Editing a minibinder against D,D-heptose 1,7-bisphosphate phosphatase

The binder covered a patch of helices and loops on D,D-heptose 1,7-bisphosphate phosphatase from Bacteroidota, where leucine, isoleucine and phenylalanine side chains lie among polar and charged ones. It was a 67-residue minibinder with two helices joined by a long loop. All structures and outcomes here were computed, and no affinity was measured.

Target sequence: MVPKPDRSWTLFLDRDGVINRRIPGHYVKSPDEFHLQNGVEQAIASFNLIFGRVVVVTNQAGIGKGLMTEEDLQEVHKKLSAKLRILGARIDYYFHCPDLPDSGSPCRKPATGMAMQAQASFPEIDFQKSIVVGDSLGDIQFGKSLQMYTVLVAGKEEEEPELADAPYDMKVDSLFEFAEKLNENGEI

Starting binder: QPPPPGAISPEEAARIVENLARVLERARRDAAAGRPPAEDSDDTVSSGLSVEQQERVLRRHRRLARR

The two are predicted to dock like this:
């Protein structure tokens, strides 16, 4: 059943493969490589009218690998915020984890450190009144560890066959489709 | 240092609706003229939605903003 979130609910968004198009096998390292998926700005504007908080939680191991800097990531997120501002929409905060895969990192999804950082920044966050939207098993596991509602965006199945058995609550083709499903109860 | 403000204010919600209406009107004019959607770096939202999809978006946001 699709939840009916309100201002007591929080939306946790993965970035790559949800907000922007992935570059398979590579990192998005600059604004020139950052391309929004269709309808993302409109979807986030809708979420701003529904949720109390909309945040990004993104693994960015390119930083830990020395392939990009913290400043490079800030420039990418500045471009995203500028695109959203055209509509008057926003992301309330961008949380990222620069740590390498298999490093035992507390912040790298599926570990929940970025969710804990979000709750420290926004004490009203209730994980049981939260939705995570991601494209990978790690995103789904991150959300399930905290009893969030979990939404899988299609597109990574060939690279991650284990997604066929991932315990997501909903699967969509895009963030825009998720926004449409949330609004269906009020439309017809 | 301090976290950003909480939920969107009524004034911010009204601005979202107004901006969506402006983007839709531009999309309608471009479609009627056979022009491609506006480029990513300008003062317009990146397209990828049909005019019909954008009309549906605007209707929903007007409803949400009035609640």
């Amino acid at each position: 059943m699709v939840p009916k979130p309100d201002r007591s609910w929080t939306l946790f968004l993965d970035r790559d493969g949800v907000i922007n198009r992935r570059i398979p096998g590579h990192y998005v390292k600059s604004p020139d490589e950052f391309h929004l998926q269709n309808g993302v700005e409109q979807a986030i504007a809708s979420f701003n009218l529904i949720f109390g908080r909309v945040v990004v939680v993104t693994n960015q191991a390119g930083i830990g690998k020395g392939l990009m800097t913290e400043e490079d990531l800030q420039e990418v997120h500045k471009k995203l915020s500028a695109k959203l501002r055209i509509l008057g929409a926003r992301i309330d905060y961008y949380f990222h984890c620069p740590d390498l895969p298999d490093s035992g990192s507390p912040c790298r999804k599926p570990a929940t450190g970025m969710a804990m950082q979000a709750q420290a920044s926004f004490p009203e966050i209730d994980f049981q009144k939260s939705i995570v939207v991601g494209d990978s098993l790690g995103d789904i596991q991150f959300g399930k560890s905290l009893q969030m509602y979990t939404v899988l965006v299609a597109g990574k199945e060939e690279e991650e066959p284990e997604l066929a058995d991932a315990p997501y609550d909903m699967k969509v083709d895009s963030l825009f489709e998720f926004a449409e499903k949330l609004n269906e109860n009020g439309e017809i | 240092q301090p976290p950003p403000p909480g939920a969107i204010s009524p004034e911010e919600a009204a601005r979202i609706v107004e901006n969506l209406a402006r983007v839709l009107e531009r999309a309608r004019r471009d479609a009627a003229a056979g022009r491609p959607p506006a480029e990513d770096s300008d003062d317009t939202v990146s397209s990828g939605l049909s005019v019909e999809q954008q009309e549906r978006v605007l209707r929903r946001h007007r409803r949400l903003a009035r609640r």

Each trial edited the baseline, meaning the best design so far, and was compared with it.

Trial 1. The edits were N19G and S46Y. Binder Asn19 had hydrogen-bonded to the backbone of target Ile86 and Leu87, and the backbone of binder Ser46 to target Glu41. Predicted binding weakened relative to the baseline. Tyr46 added hydrogen bonds to target Arg21 and Asn38, but Gly19 kept almost no contact. That loss, or glycine's tendency to loosen a helix, may have outweighed the additions.

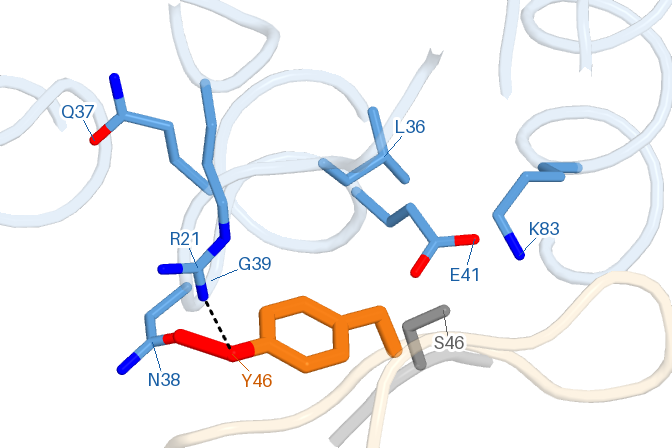
S46Y near target Arg21, Asn38 and Glu41, with the old side chain gray, the new one orange and target residues blue. These views use one predicted model apiece and draw its polar contacts as dashes; the description keeps to bonds found in a majority of the models.

Trial 2. I8L and T44V changed two loop residues: Ile8 had rested on target Asn48, and the Thr44 backbone had bonded to target Lys83. The computed outcome was no real change in binding, so the baseline stayed. Leu8 still met Asn48, while Val44 only grazed the target and the binder's Ser46 lost its backbone bond. Either both edits mattered little or their effects cancelled.

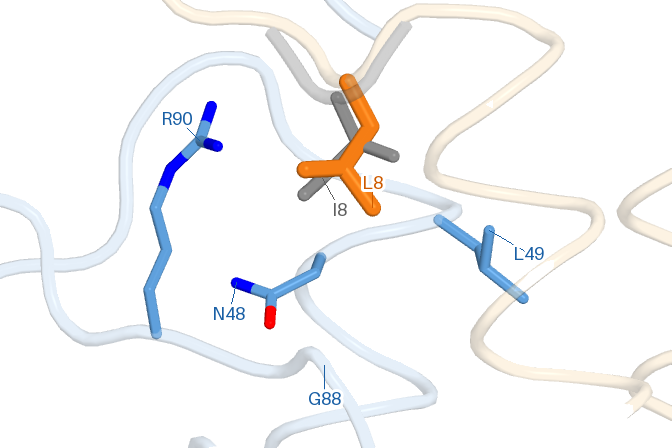
I8L beside target Asn48 and Arg90.

Trial 3. A13D came with V45I. Ala13 in helix 1 had skimmed target Leu49, and Val45 had nestled against target Glu41, Ile86 and Leu87. The variant was modelled to bind less tightly than the baseline. Ile45 kept the same partners, and Asp13 formed a salt bridge with target Arg7 while pressing on Leu49. Placing a carboxylate against a hydrophobic side chain may have been costly, as may the extra bulk at 45.

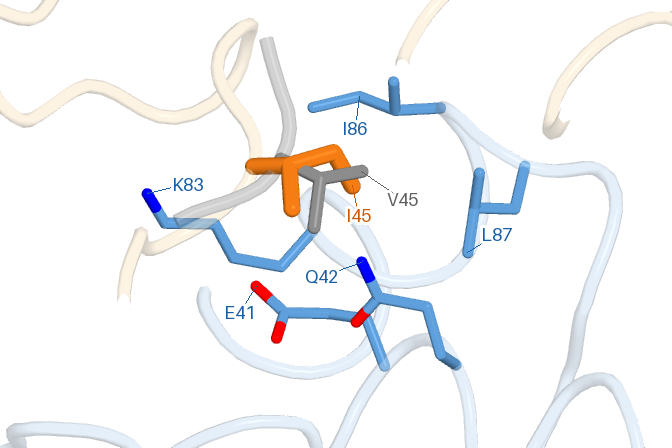
V45I among target Glu41, Ile86 and Leu87.

Trial 4. V57E and H61F altered helix 2, where Val57 had touched target Gln42 and Phe176, and His61 had covered target Ala45, Ser46 and Leu49. The variant was predicted to be a worse binder than the baseline. Phe61 kept the packing without histidine's hydrogen bond. Glu57 sat near target Glu180, whose salt bridge to binder Arg60 disappeared, so charge repulsion plausibly contributed.

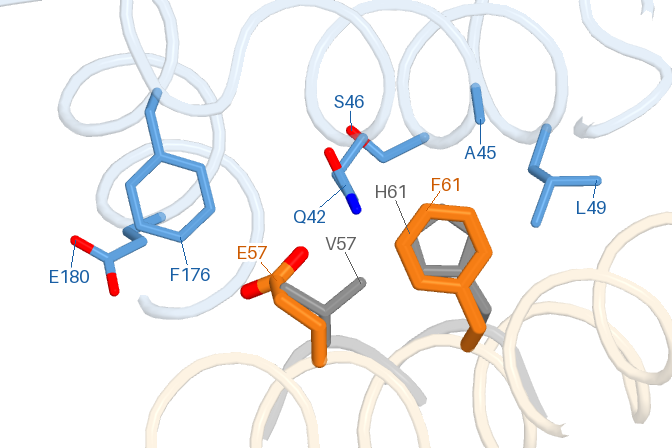
H61F and V57E with target Ser46, Leu49, Phe176 and Glu180.

Trial 5. P3R and G48Y replaced a proline lying on target Phe122 and a glycine scarcely reaching target Asn38. Predicted affinity was preserved, and neither edit was kept. Arg3 hydrogen-bonded to the backbone of target Ser121, and Tyr48 met Asn38 through both packing and a backbone bond. These contacts apparently offered no net advantage.

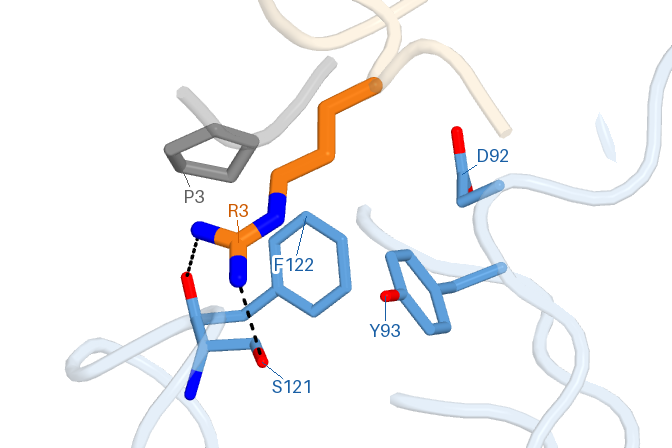
P3R near target Ser121 and Phe122.

Trial 6. R56F and R67H removed two arginines: Arg56 had formed a salt bridge with target Glu180, while Arg67 had only brushed target Gly186. The predicted result for binding was a decline. Neither replacement held a lasting contact, which makes the lost charge pair the likeliest cause.

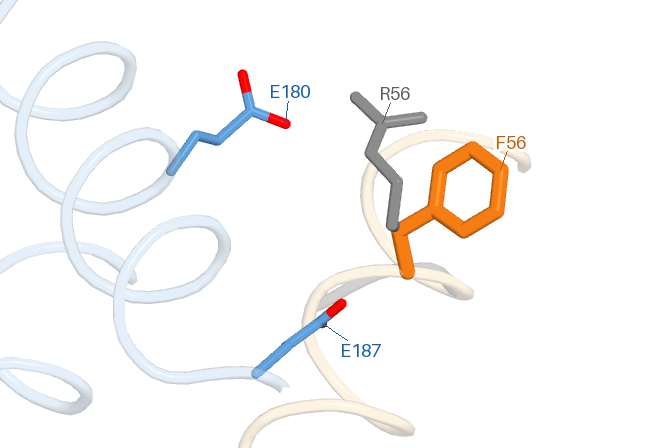
R56F with target Glu180 and Glu187.

Trial 7. R56Y and L64R replaced that same partner of target Glu180 and a leucine seated on target Leu49 and Ile50. Binding was computed to weaken. Tyr56 lay against target Glu184, Arg64 retained only Ile50, and binder Arg60 lost its bridge to Glu180 too. New packing at the binder's N-terminus seemingly could not offset these charged and hydrophobic losses.

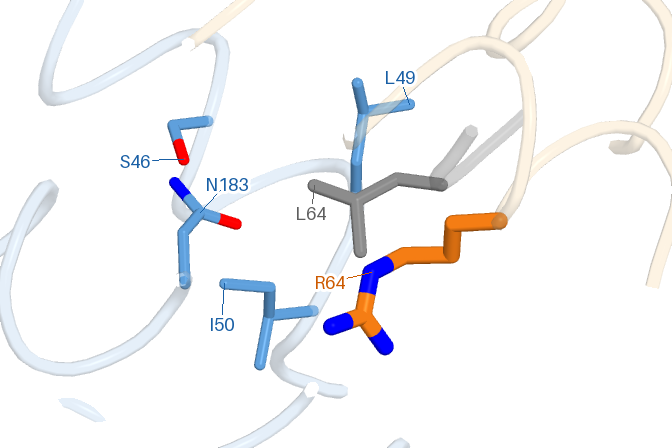
L64R beside target Leu49 and Ile50.

Trial 8. R15Q accompanied V57K. Arg15 had made only slight contact with target Leu87, and Val57 had leaned on target Gln42 and Phe176. The outcome was a large predicted loss of binding. Gln15 remained peripheral, while Lys57 kept both partners and added a hydrogen bond to target Ser46 and a salt bridge to Glu180. The contacts do not explain the drop, although stripping water from a partly buried lysine is one possible cost.

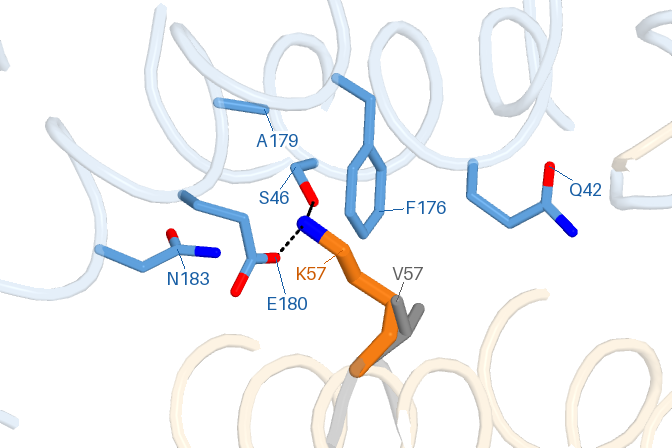
V57K among target Gln42, Ser46, Phe176 and Glu180.

Trial 9. S47T and L49G fell in the long loop. Ser47 had hardly touched target Asn38, whereas binder Leu49 had lain across target Gly39, Gln42 and Phe176. The variant was modelled to bind more tightly and became the baseline. Thr47 now packed on Gln42, Gly49 kept little contact, and binder Gln1 reached target Tyr93 and Tyr94, though some contacts elsewhere were lost. Removing the leucine may have let the binder settle differently, but neither edit was tested alone.

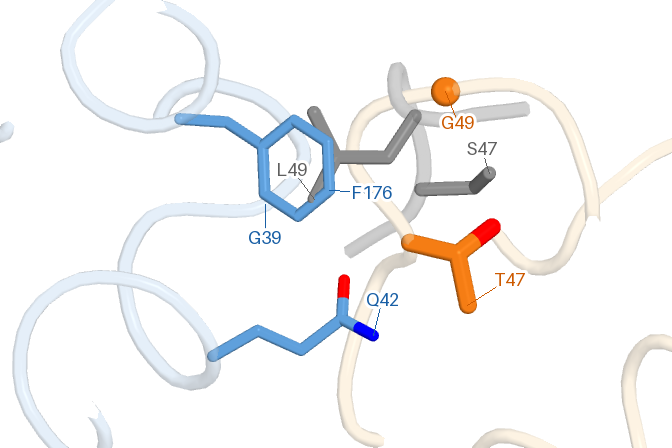
L49G and S47T near target Gly39, Gln42 and Phe176, with the old binder laid onto the new pose.

Trial 10. The edits were I8V and R56K. In the new baseline, Ile8 touched target Asn48 and Arg90, and Arg56 bridged target Glu180 and Glu184. The variant was predicted to be a far worse binder. Val8 kept only Asn48 and Lys56 only Glu184. Both swaps look conservative, but valine has less reach than isoleucine, and lysine probably could not span two carboxylates as arginine's broad guanidinium group had.

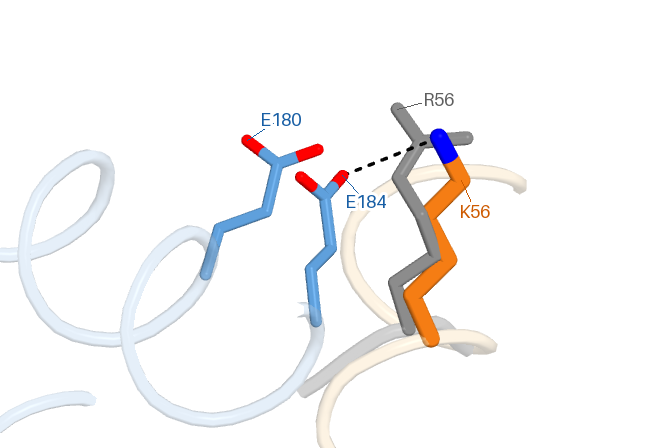
R56K facing target Glu180 and Glu184.

Trial 11. I8L and G49L changed the isoleucine on target Asn48 and Arg90 and restored leucine where glycine had grazed target Phe176. Predicted affinity slipped. The pose shifted, binder Leu49 regained its original partners, Leu8 lacked the Arg90 contact, and binder Gln1 left the target tyrosines. This fits a preference for glycine at 49, though I8L may have shared the blame.

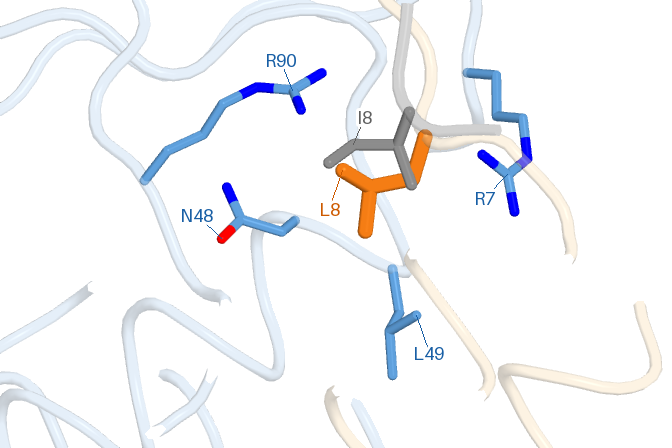
I8L with target Arg7, Asn48 and Arg90.

Trial 12. T44V was paired with H61A. The Thr44 backbone had bonded to target Lys83, and His61 had hydrogen-bonded to target Ser46 and Asn183 while touching Leu49 and Ile50. The computed result was an improvement in binding, and both edits were carried forward. Val44 kept the backbone bond and Ala61 made little contact, but binder Arg15 gained target Arg85 and Gly88, and binder Arg60 packed on Asn183. A smaller residue at 61 may have let both helices seat better, although its effect was not isolated.

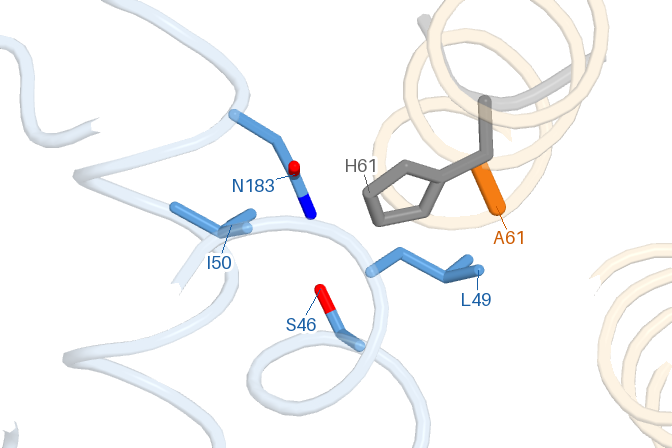
H61A near target Ser46, Leu49, Ile50 and Asn183.

Trial 13. D43E and G48L replaced an aspartate skirting target Lys83 and Ile86 and a glycine whose backbone bonded to target Gln42. Predicted binding weakened sharply. Glu43 found no stable partner, Leu48 lay on target Asn38 without the Gln42 bond, and helix 1 lost contacts. Leucine may have distorted the loop. Tyrosine had been tolerated here in trial 5, but that was before the neighbouring residues changed.

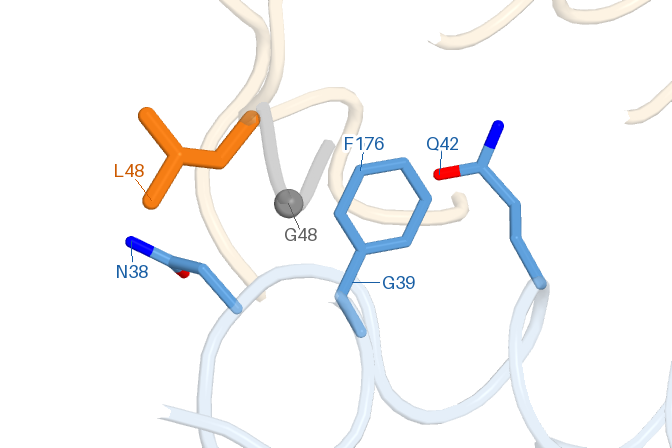
G48L beside target Asn38 and Gln42.

Trial 14. A7L and V44I enlarged an alanine at the fringe of target Arg7 and Arg90 and a valine whose backbone bonded to target Lys83. The outcome was no real change in predicted binding, and the baseline stood. Leu7 reached target Gly52, and Ile44 kept the bond to Lys83. A contact made through the backbone probably leaves some freedom in the side chain.

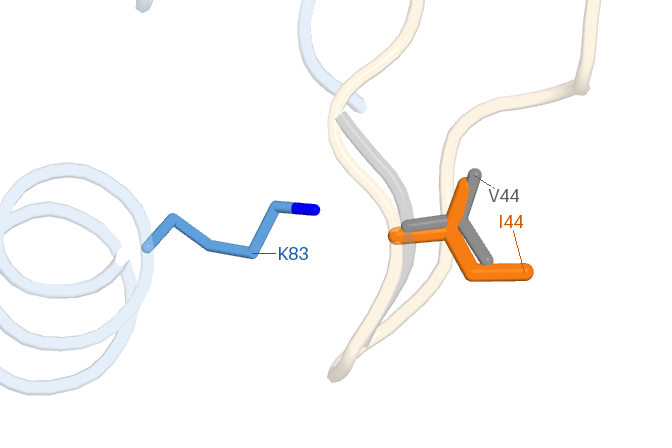
V44I next to target Lys83.

Trial 15. I8R and R60E changed the isoleucine on target Asn48 and an arginine hydrogen-bonded to target Asn183. The variant was expected to bind less tightly than the baseline. Arg8 came close to target Arg90, Glu60 touched Asn183 without the hydrogen bond, and binder Pro5 lost its backbone bond to target Arg53. Repulsion between the arginines and the missing bonds could each have contributed.

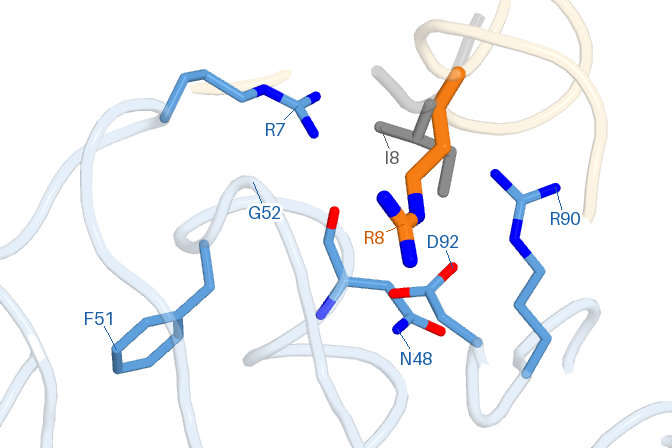
I8R near target Asn48 and Arg90.

Trial 16. L20F came with D43T. Leu20 had rested on target Gln42, and Asp43 had faintly contacted target Lys83 and Ile86. The variant was modelled as a worse binder. Phe20 added target Ala45 and Thr43 stayed marginal, but binder Val23 lost Gln42 and binder Gln54 lost target Phe176. The larger ring may have displaced its neighbours.

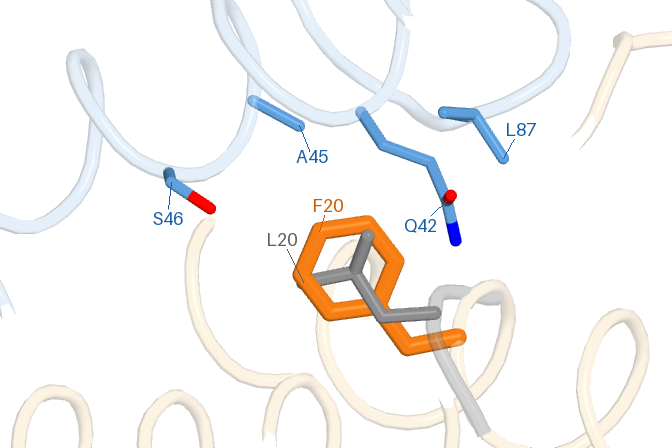
L20F beside target Gln42 and Ala45.

Trial 17. E39D and R60W replaced a glutamate with no regular partner and the arginine bonded to target Asn183. Computed affinity fell. Asp39 formed a salt bridge with target Arg21, and Trp60 spread over target Ile50, Leu182 and Asn183 without the hydrogen bond. Binder Arg15 and Val57 lost contacts, suggesting that the bulky ring may have disturbed the wider fit.

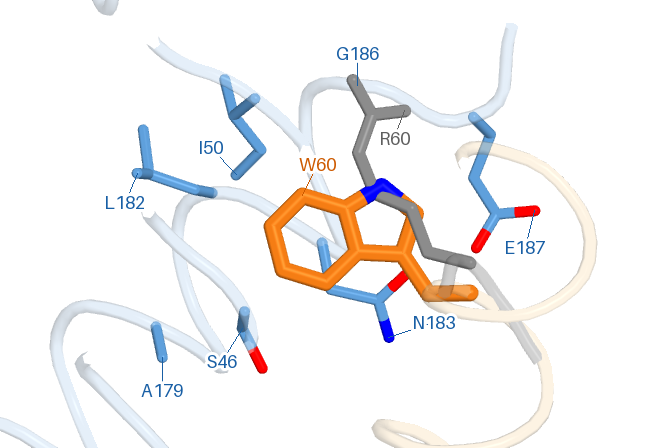
R60W among target Ile50, Leu182 and Asn183.

The best design came from trial 12 and carried T44V, S47T, L49G and H61A. It was predicted to bind far better than the start, with a confidently modelled interface.

Final binder: QPPPPGAISPEEAARIVENLARVLERARRDAAAGRPPAEDSDDVVSTGGSVEQQERVLRRARRLARR

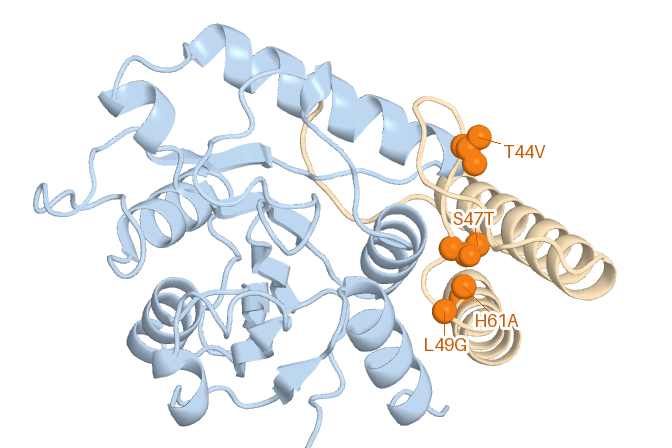
The final complex, with the target pale blue, the binder pale orange and side chains that differ from the start as orange spheres.

The predictions favored moderately sized hydrophobic side chains at the packing positions: binder Ile8 on target Asn48, Ile16 on target Ala45 and Leu49, Leu20 on target Gln42, Val45 on target Ile86 and Leu87, Val57 on target Phe176, and Leu64 on target Leu49 and Ile50. They also favored arginine at binder positions 56 and 60, facing target Glu180 and Asn183. Binder Glu12, Asp40 and Asp42 paired with target Arg90, Lys83 and Lys79 respectively, although, like Ile16, they were never edited.

In the binder's long loop, the preferred arrangement was threonine at 47 followed by two glycines beside target Gln42, with valine or isoleucine at 44. Alanine was favored at 61 on helix 2. Because edits came in pairs, these single-position preferences remain inferences.

The predictions argued against either charge at binder position 57, arginine at 8 or 64, aromatic rings at 20, 56, 60 or 61, and even lysine in place of Arg56. Extra contacts often came with no predicted benefit, while both gains included shrinking a side chain that already touched the target.